Changing a nanobody against a WGR domain protein

The target is a WGR domain protein from Francisellaceae.

Target sequence: MIELETDTKFYHISIIEDLLGDLLVVCDYGSKLTKFVRRKNIHVASMSEATAVIDRIAKVRGRHGYVKVHLNFKDY

Starting nanobody, numbered sequentially along the chain: QVQLQESGGGLVQAGGSLRLSCAASGSTLNVNFVGWYRQAPGKQRELVAVIFASLTDYADSVKGRFTISRDNAKNTVYLQMDSLRPEDTAVYYCNARNVLRPELEYWGQGTQVTVSS

Here is the predicted structure of the unmutated complex.
């Protein structure tokens, strides 16, 4: 899991395989203050596409003031 | 199955540099979480650096001195170690995880790094 945040917002990114074997980039994001969470699922055809999507999201979030907090390797 | 082979360790004077390599072979599909760990005598193994996609993270003790990078064409991950200190002396292990099945974890045999004062 990749964790990005500002002082007031969070953006979490993960990769899963669904029940059909399709790869999904899952984004959970929202406000730290209101506890509202939104989810976006992005279908990708390969791990290469998944990592390209993640790199693009991280770049865009960086331009909006998100900073990387954690690369979590113990979960999953 | 995935096999990891570390190389590049050795003896170096304080202030010097080394580049470690971790070459992956076998069933490397979805094995994209790669990290370097180290273990000094009498200490627990500790995380040094990790890479996933283009994202990297470092232990505080090595930030600014060590750089992790990846060459996807060679299935190889590197650790560039600059401004080495005697306390960096350890066996360095490469670790890789399956992104979809993180319980599927792979370790190399380790490479010794010794930094003399």
């Amino acid at each position: 899991m990749i964790e990005l945040e500002t002082d007031t917002k969070f953006y979490h990114i993960s990769i899963i395989e669904d029940l059909l074997g399709d790869l999904l980039v899952v984004c959970d994001y929202g406000s730290k203050l209101t506890k509202f969470v939104r989810r976006k699922n992005i279908h990708v055809a390969s791990m290469s596409e998944a990592t390209a999507v993640i790199d693009r999201i991280a770049k865009v979030r960086g331009r909006h003031g998100y900073v990387k907090v954690h690369l979590n390797f113990k979960d999953y | 199955q995935v096999q990891l082979q570390e190389s590049g360790g050795g003896l170096v004077q304080a202030g010097g540099s080394l580049r470690l390599s971790c070459a992956a072979s076998g069933s490397t599909l979805n094995v994209n979480f790669v990290g370097w760990y180290r273990q000094a005598p009498g200490k627990q193994r500790e995380l040094v650096a990790v890479i996933f996609a283009s994202l990297t993270d470092y232990a505080d003790s090595v930030k600014g001195r060590f750089t992790i990078s990846r060459d996807n064409a060679k299935n190889t991950v590197y650790l560039q170690m600059d401004s080495l200190r005697p306390e960096d002396t350890a066996v360095y292990y490469c670790n890789a995880r399956n992104v979809l099945r993180p319980e599927l974890e792979y370790w190399g045999q380790g490479t010794q790094v010794t930094v003399s004062s």

All structures and effects described here are computed predictions, scored at the binding interface, and none is measured.

What does Leu55Val do to the starting design, our first baseline? The binder's Leu55, in CDR2, rests against the target's Ile2 and Leu71. Result: the change is predicted to be harmless, and the baseline stays. Valine keeps both partners and adds the target's Lys68, so a shorter aliphatic side chain seems sufficient.

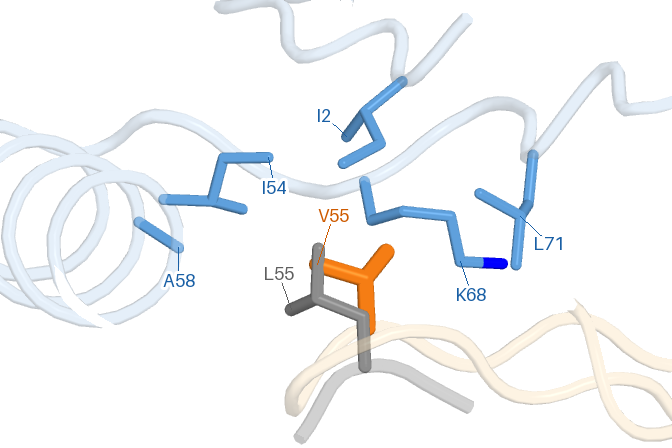
Leu55Val near the target's Ile2, Lys68 and Leu71, with the old side chain gray, the new one orange and target residues blue. Here and below, any dashes link polar atoms that lie close in one sampled model; the text follows the consensus of the predictions, so the two can differ.

How does Leu100Ile fare? In CDR3, Leu100 touches the target's Ile15, Ile16, Leu23 and Met47. Result: this mutant is superior by the score and becomes the baseline. Isoleucine keeps only Ile15 and Ile16, but the binder's Phe33 gains the target's Met1 and Ile2, and its Phe52 gains Met47. The benefit may lie in how neighboring loops settle.

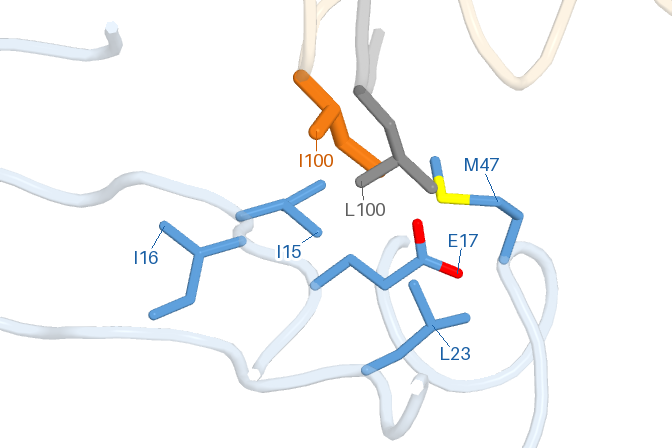
Leu100Ile beside the target's Ile15, Ile16, Leu23 and Met47.

What about Ile100Ala, which trims the side chain lying on the target's Ile15 and Ile16? Result: the change is predicted to be harmful, so Ile100 stays. Alanine only grazes the target's Ile15, Leu23 and Met47, and the binder's Phe33 loses contacts too. A methyl group is probably too small to cover this hydrophobic patch.

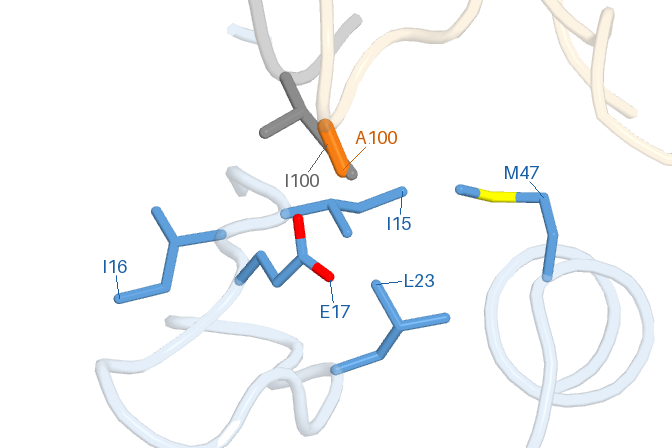
Ile100Ala with the target's Ile15, Ile16, Leu23 and Met47.

How does Leu55Phe compare? In the current baseline, Leu55 meets the target's Ile2, Ala58, Lys68 and Leu71. Result: the mutant is inferior by the score and is dropped. The ring trades Lys68 for the target's Ile54, while the binder's Phe33 loses the target's Ile2, Leu71 and Asn72. The extra bulk may disturb nearby packing.

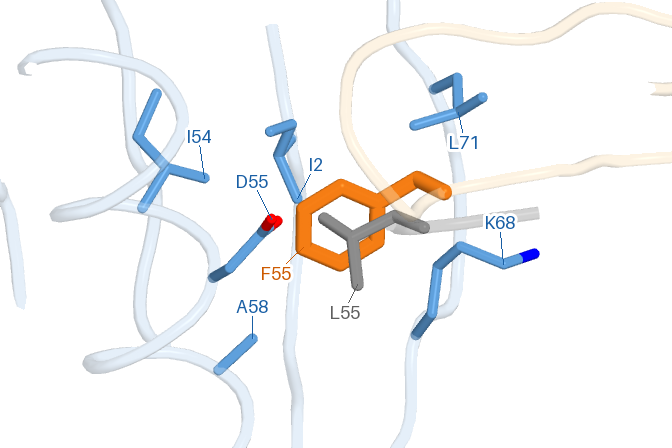
Leu55Phe among the target's Ile2, Ile54, Ala58 and Leu71.

What happens with Arg97Phe? This CDR3 arginine lies against the target's Phe73, in a loop near the end of the chain. Result: the change is predicted to be very helpful and joins Ile100 in the baseline. Phenylalanine contacts both Phe73 and the target's Lys74, and the binder's Asp57 gains hydrogen bonds to the target's His70 and Leu71 backbone. A neutral ring likely suits an aromatic neighbor while removing positive charge near the lysine.

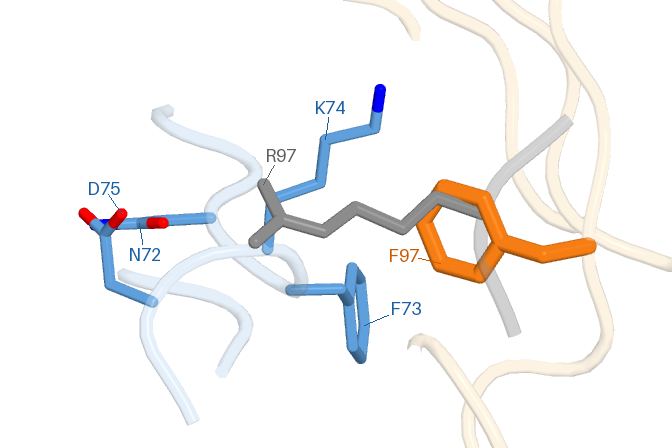
Arg97Phe next to the target's Phe73 and Lys74.

Does Arg101Lys make a difference? Arg101, in CDR3, forms a salt bridge with the target's Glu17. Result: the score is about the same, and arginine stays. Lysine keeps the charge but finds no lasting partner, suggesting that the bridge contributes little.

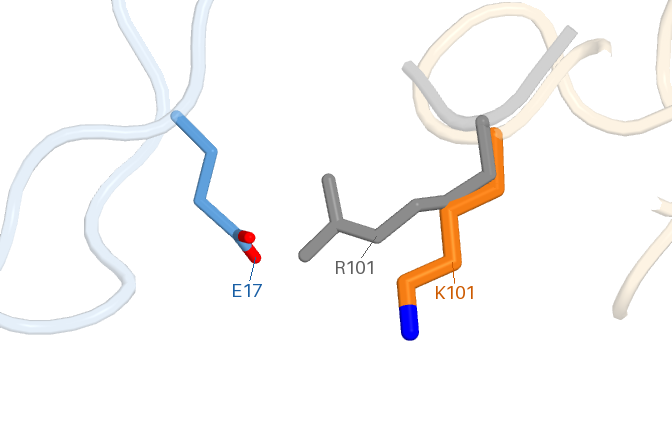
Arg101Lys and the target's Glu17.

What is the effect of Ala53Arg? The small Ala53 of CDR2 sits against Thr51 on a target helix. Result: this is predicted to be very harmful, and the mutant is discarded. It cannot be placed on the target with confidence, so its contacts are unknown. Plausibly, a long, charged side chain has no room so close to the helix.

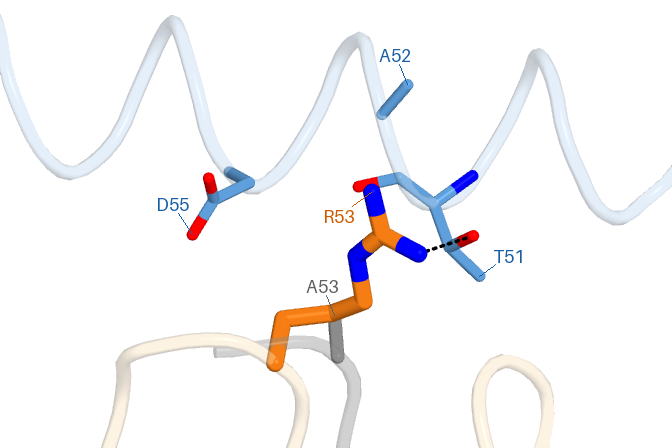
Ala53Arg by the target's Thr51, Ala52 and Asp55.

Next door, what does Phe52Leu do? The binder's Phe52 touches the target's Ile2, Ile15, Thr51, Ile54 and Phe73. Result: the mutant is far inferior by the score, so the ring stays. Leucine retains only Ile2 and Phe73. Though also hydrophobic, it appears too small to span the strands, helix and loop that meet here.

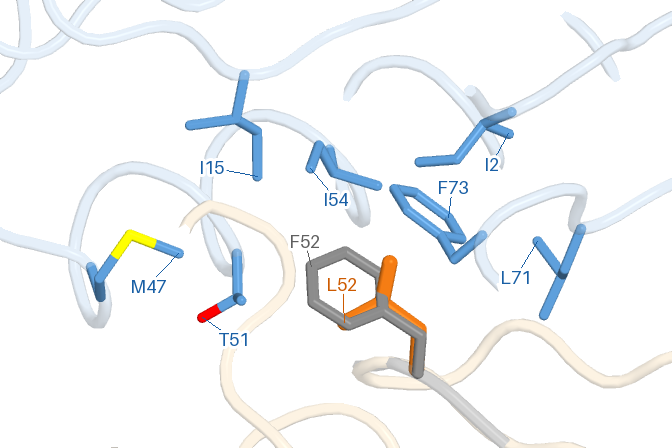
Phe52Leu among the target's Ile2, Ile15, Thr51, Ile54 and Phe73.

And Phe33Val? Phe33, in CDR1, now leans on the target's Phe73. Result: the change is predicted to be helpful, and the baseline now carries Val33, Phe97 and Ile100. Valine still reaches Phe73, and the binder's framework residues Tyr37 and Leu47 pick up the target's Tyr76, although the salt bridge to the target's Glu17 goes. Less bulk may let the target's tail settle against the framework.

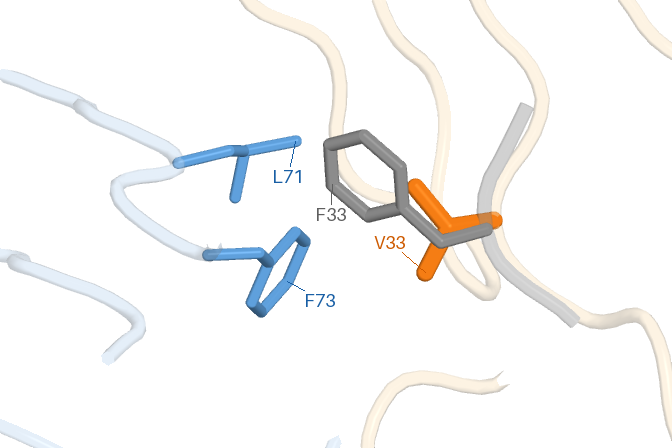
Phe33Val near the target's Leu71 and Phe73.

What follows from Ser54Ile? In CDR2, Ser54 hydrogen bonds to the target's helical Asp55 through both backbone and side chain. Result: this mutant scores far below the baseline and is dropped. Isoleucine touches Asp55 but makes neither bond. Putting a hydrocarbon against a carboxylate that has lost its partner is the likely cost.

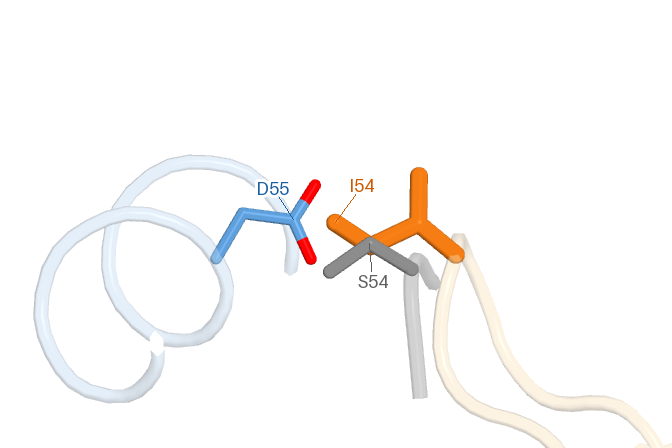
Ser54Ile facing the target's Asp55.

How does Phe97Ile turn out? The binder's Phe97 lies on the target's Phe73 and Lys74. Result: the change is predicted to be strongly harmful, and phenylalanine remains. Isoleucine holds only Lys74, and the framework loses the target's Tyr76. Hydrophobicity alone seems insufficient, with the ring's reach and flat face probably needed to engage Phe73.

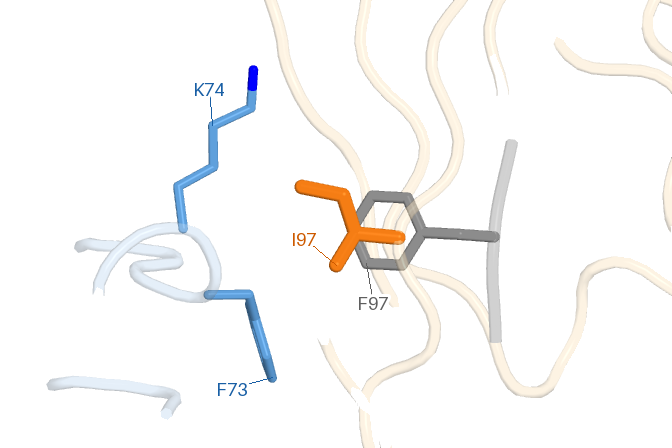
Phe97Ile with the target's Phe73 and Lys74.

What does Val34Ile bring? Val34, in CDR1, has no consistent contact with the target. Result: it is predicted to be harmless, and the baseline is unchanged. Isoleucine also stays out of the interface. A hydrogen bond from the binder's Asn95 to the target's Lys74 disappears at no evident cost.

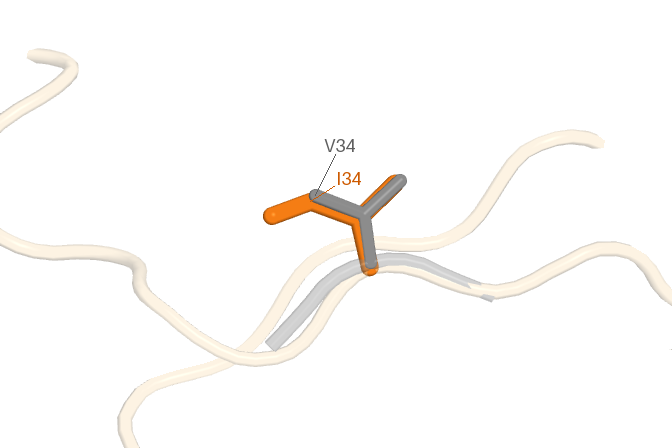
Val34Ile, with no target residue close enough to draw.

What if Phe97Arg restores the original residue, now alongside Val33? Again the change replaces the ring on the target's Phe73 and Lys74. Result: the mutant is far inferior by the score and is set aside. Arginine touches Phe73 and hydrogen bonds to the target backbone at Phe73 and Tyr76, but it loses Lys74, and the framework lets go of Tyr76. The new bonds apparently cannot replace aromatic packing.

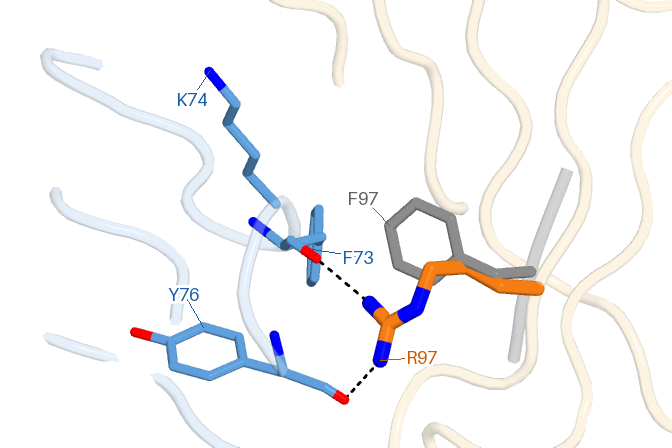
Phe97Arg beside the target's Phe73, Lys74 and Tyr76.

How does Asp57Glu do? Asp57, in CDR2, contacts the target's His70 and Leu71 and hydrogen bonds to the Leu71 backbone. Result: the two designs score about level, so aspartate stays. Glutamate preserves these contacts and adds a hydrogen bond to His70. This target strand seems to accept either length of acid.

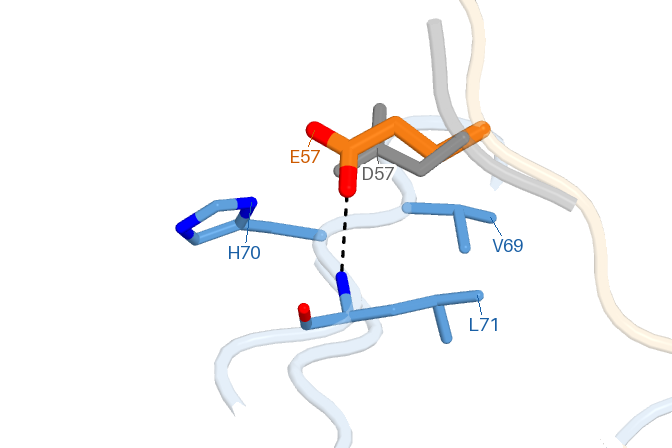
Asp57Glu along the target's Val69, His70 and Leu71.

What comes of Val99Trp? In CDR3, Val99 touches the target's Met47 and Phe73. Result: the change is predicted to be very harmful and is not kept. Tryptophan reaches the target's Met1, Ile2, Ser14, Ile15, Ile54 and Phe73, but the binder's Phe52 loses the target's Ile15 and its Ala53 loses Thr51. The large ring probably competes for surface that CDR2 already covers.

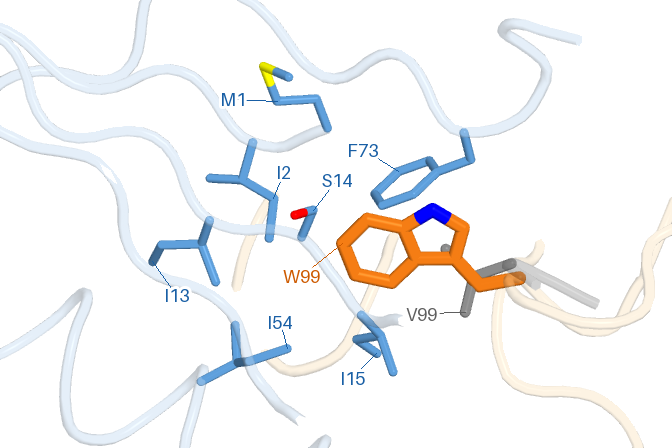
Val99Trp among the target's Met1, Ile2, Ile15, Ile54 and Phe73.

Where does Leu55Tyr land? The binder's Leu55 currently rests on the target's Ile2, Ala58 and Leu71. Result: it is inferior by the score, and leucine stays. Tyrosine trades Ala58 for the target's Ile54 and hydrogen bonds to its Asp55. However, the binder's Ser54 loses its backbone bond to that aspartate, and Phe52 loses the target's Ile2 and Ile54. As with phenylalanine, a ring here seems to crowd its neighbors.

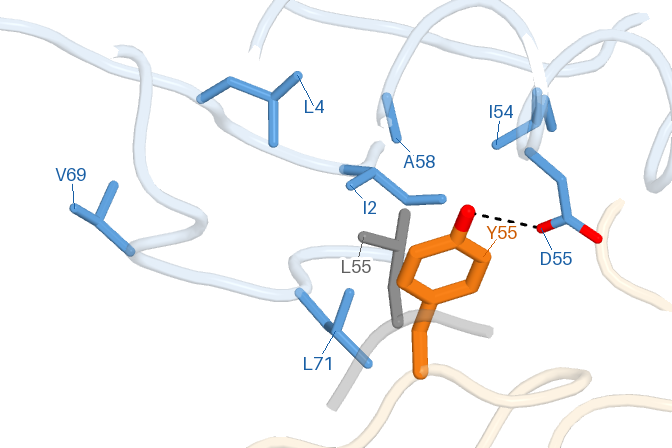
Leu55Tyr near the target's Ile2, Ile54, Asp55 and Leu71.

Does Asn32Thr matter? Asn32, in CDR1, only brushes the target's Met47. Result: the change is predicted to be neutral, and the baseline stands. Threonine makes no regular target contact, and contacts with Met47 shift among other binder residues. This position appears peripheral.

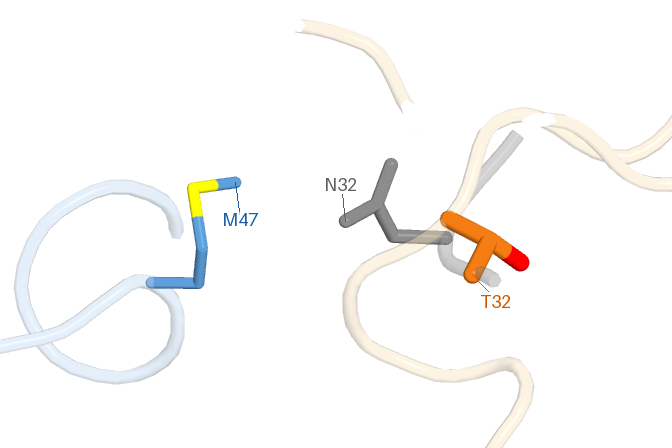
Asn32Thr and the target's Met47.

What about Thr56Asp? Thr56, in CDR2, is in faint contact with the target's Val69 and Leu71. Result: the score hardly moves, so threonine stays. Aspartate touches the same pair just as lightly, probably leaving its charge exposed to water.

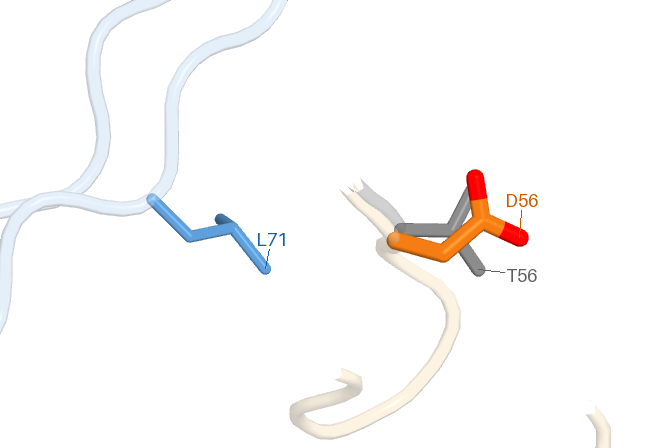
Thr56Asp near the target's Leu71.

How does Asn95Ser perform? Asn95, at the base of CDR3, hydrogen bonds to the target's Lys74. Result: the change is predicted to be harmless but is not adopted. The shorter serine has no stable target contact, so this bond looks dispensable, as it did with Val34Ile.

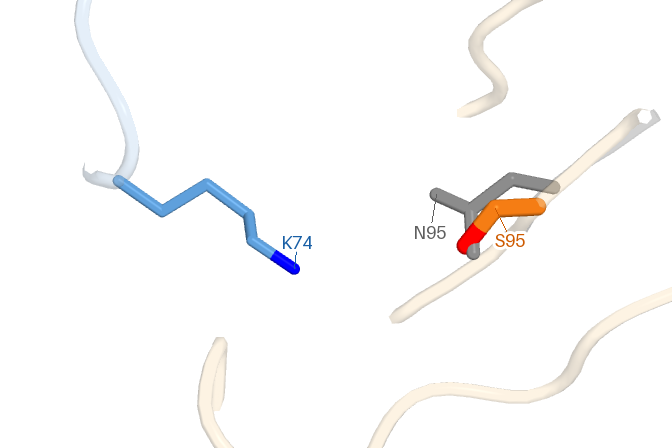
Asn95Ser and the target's Lys74.

The best design overall is Phe33Val + Arg97Phe + Leu100Ile. It is far superior to the start by the score, and its interface is predicted with confidence.

Final sequence: QVQLQESGGGLVQAGGSLRLSCAASGSTLNVNVVGWYRQAPGKQRELVAVIFASLTDYADSVKGRFTISRDNAKNTVYLQMDSLRPEDTAVYYCNAFNVIRPELEYWGQGTQVTVSS

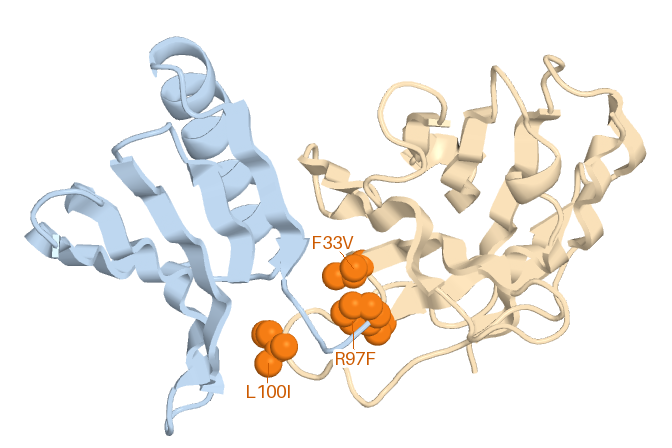
The final complex, with the target pale blue, the binder pale orange and the side chains that differ from the start as orange spheres.

The predictions favor two well-placed rings on the binder. Phe52 spans the target's Ile2, Ile15, Thr51, Ile54 and Phe73, while Phe97 covers its Phe73 and Lys74. Around them, modest aliphatic side chains do best: binder Val33 against the target's Phe73, leucine or valine at binder position 55 against Ile2 and Leu71, Val99 against Met47 and Phe73, and Ile100 against Ile15 and Met47. The framework's Tyr37 and Leu47 add contact with the target's Tyr76.

Facing the target's helix, the predictions favor a small Ala53 at Thr51 and a hydrogen-bonding Ser54 at Asp55. Either acid serves at binder position 57, while positions 32, 34, 56, 95 and 101 each tolerate the one replacement tried.

On the binder, the changes to avoid are rings at 55, tryptophan at 99, arginine at 53, isoleucine at 54, leucine at 52, isoleucine or arginine at 97, and alanine at 100. In these models, a side chain that fills its own space and leaves its neighbors in place does better than one that simply touches more of the target.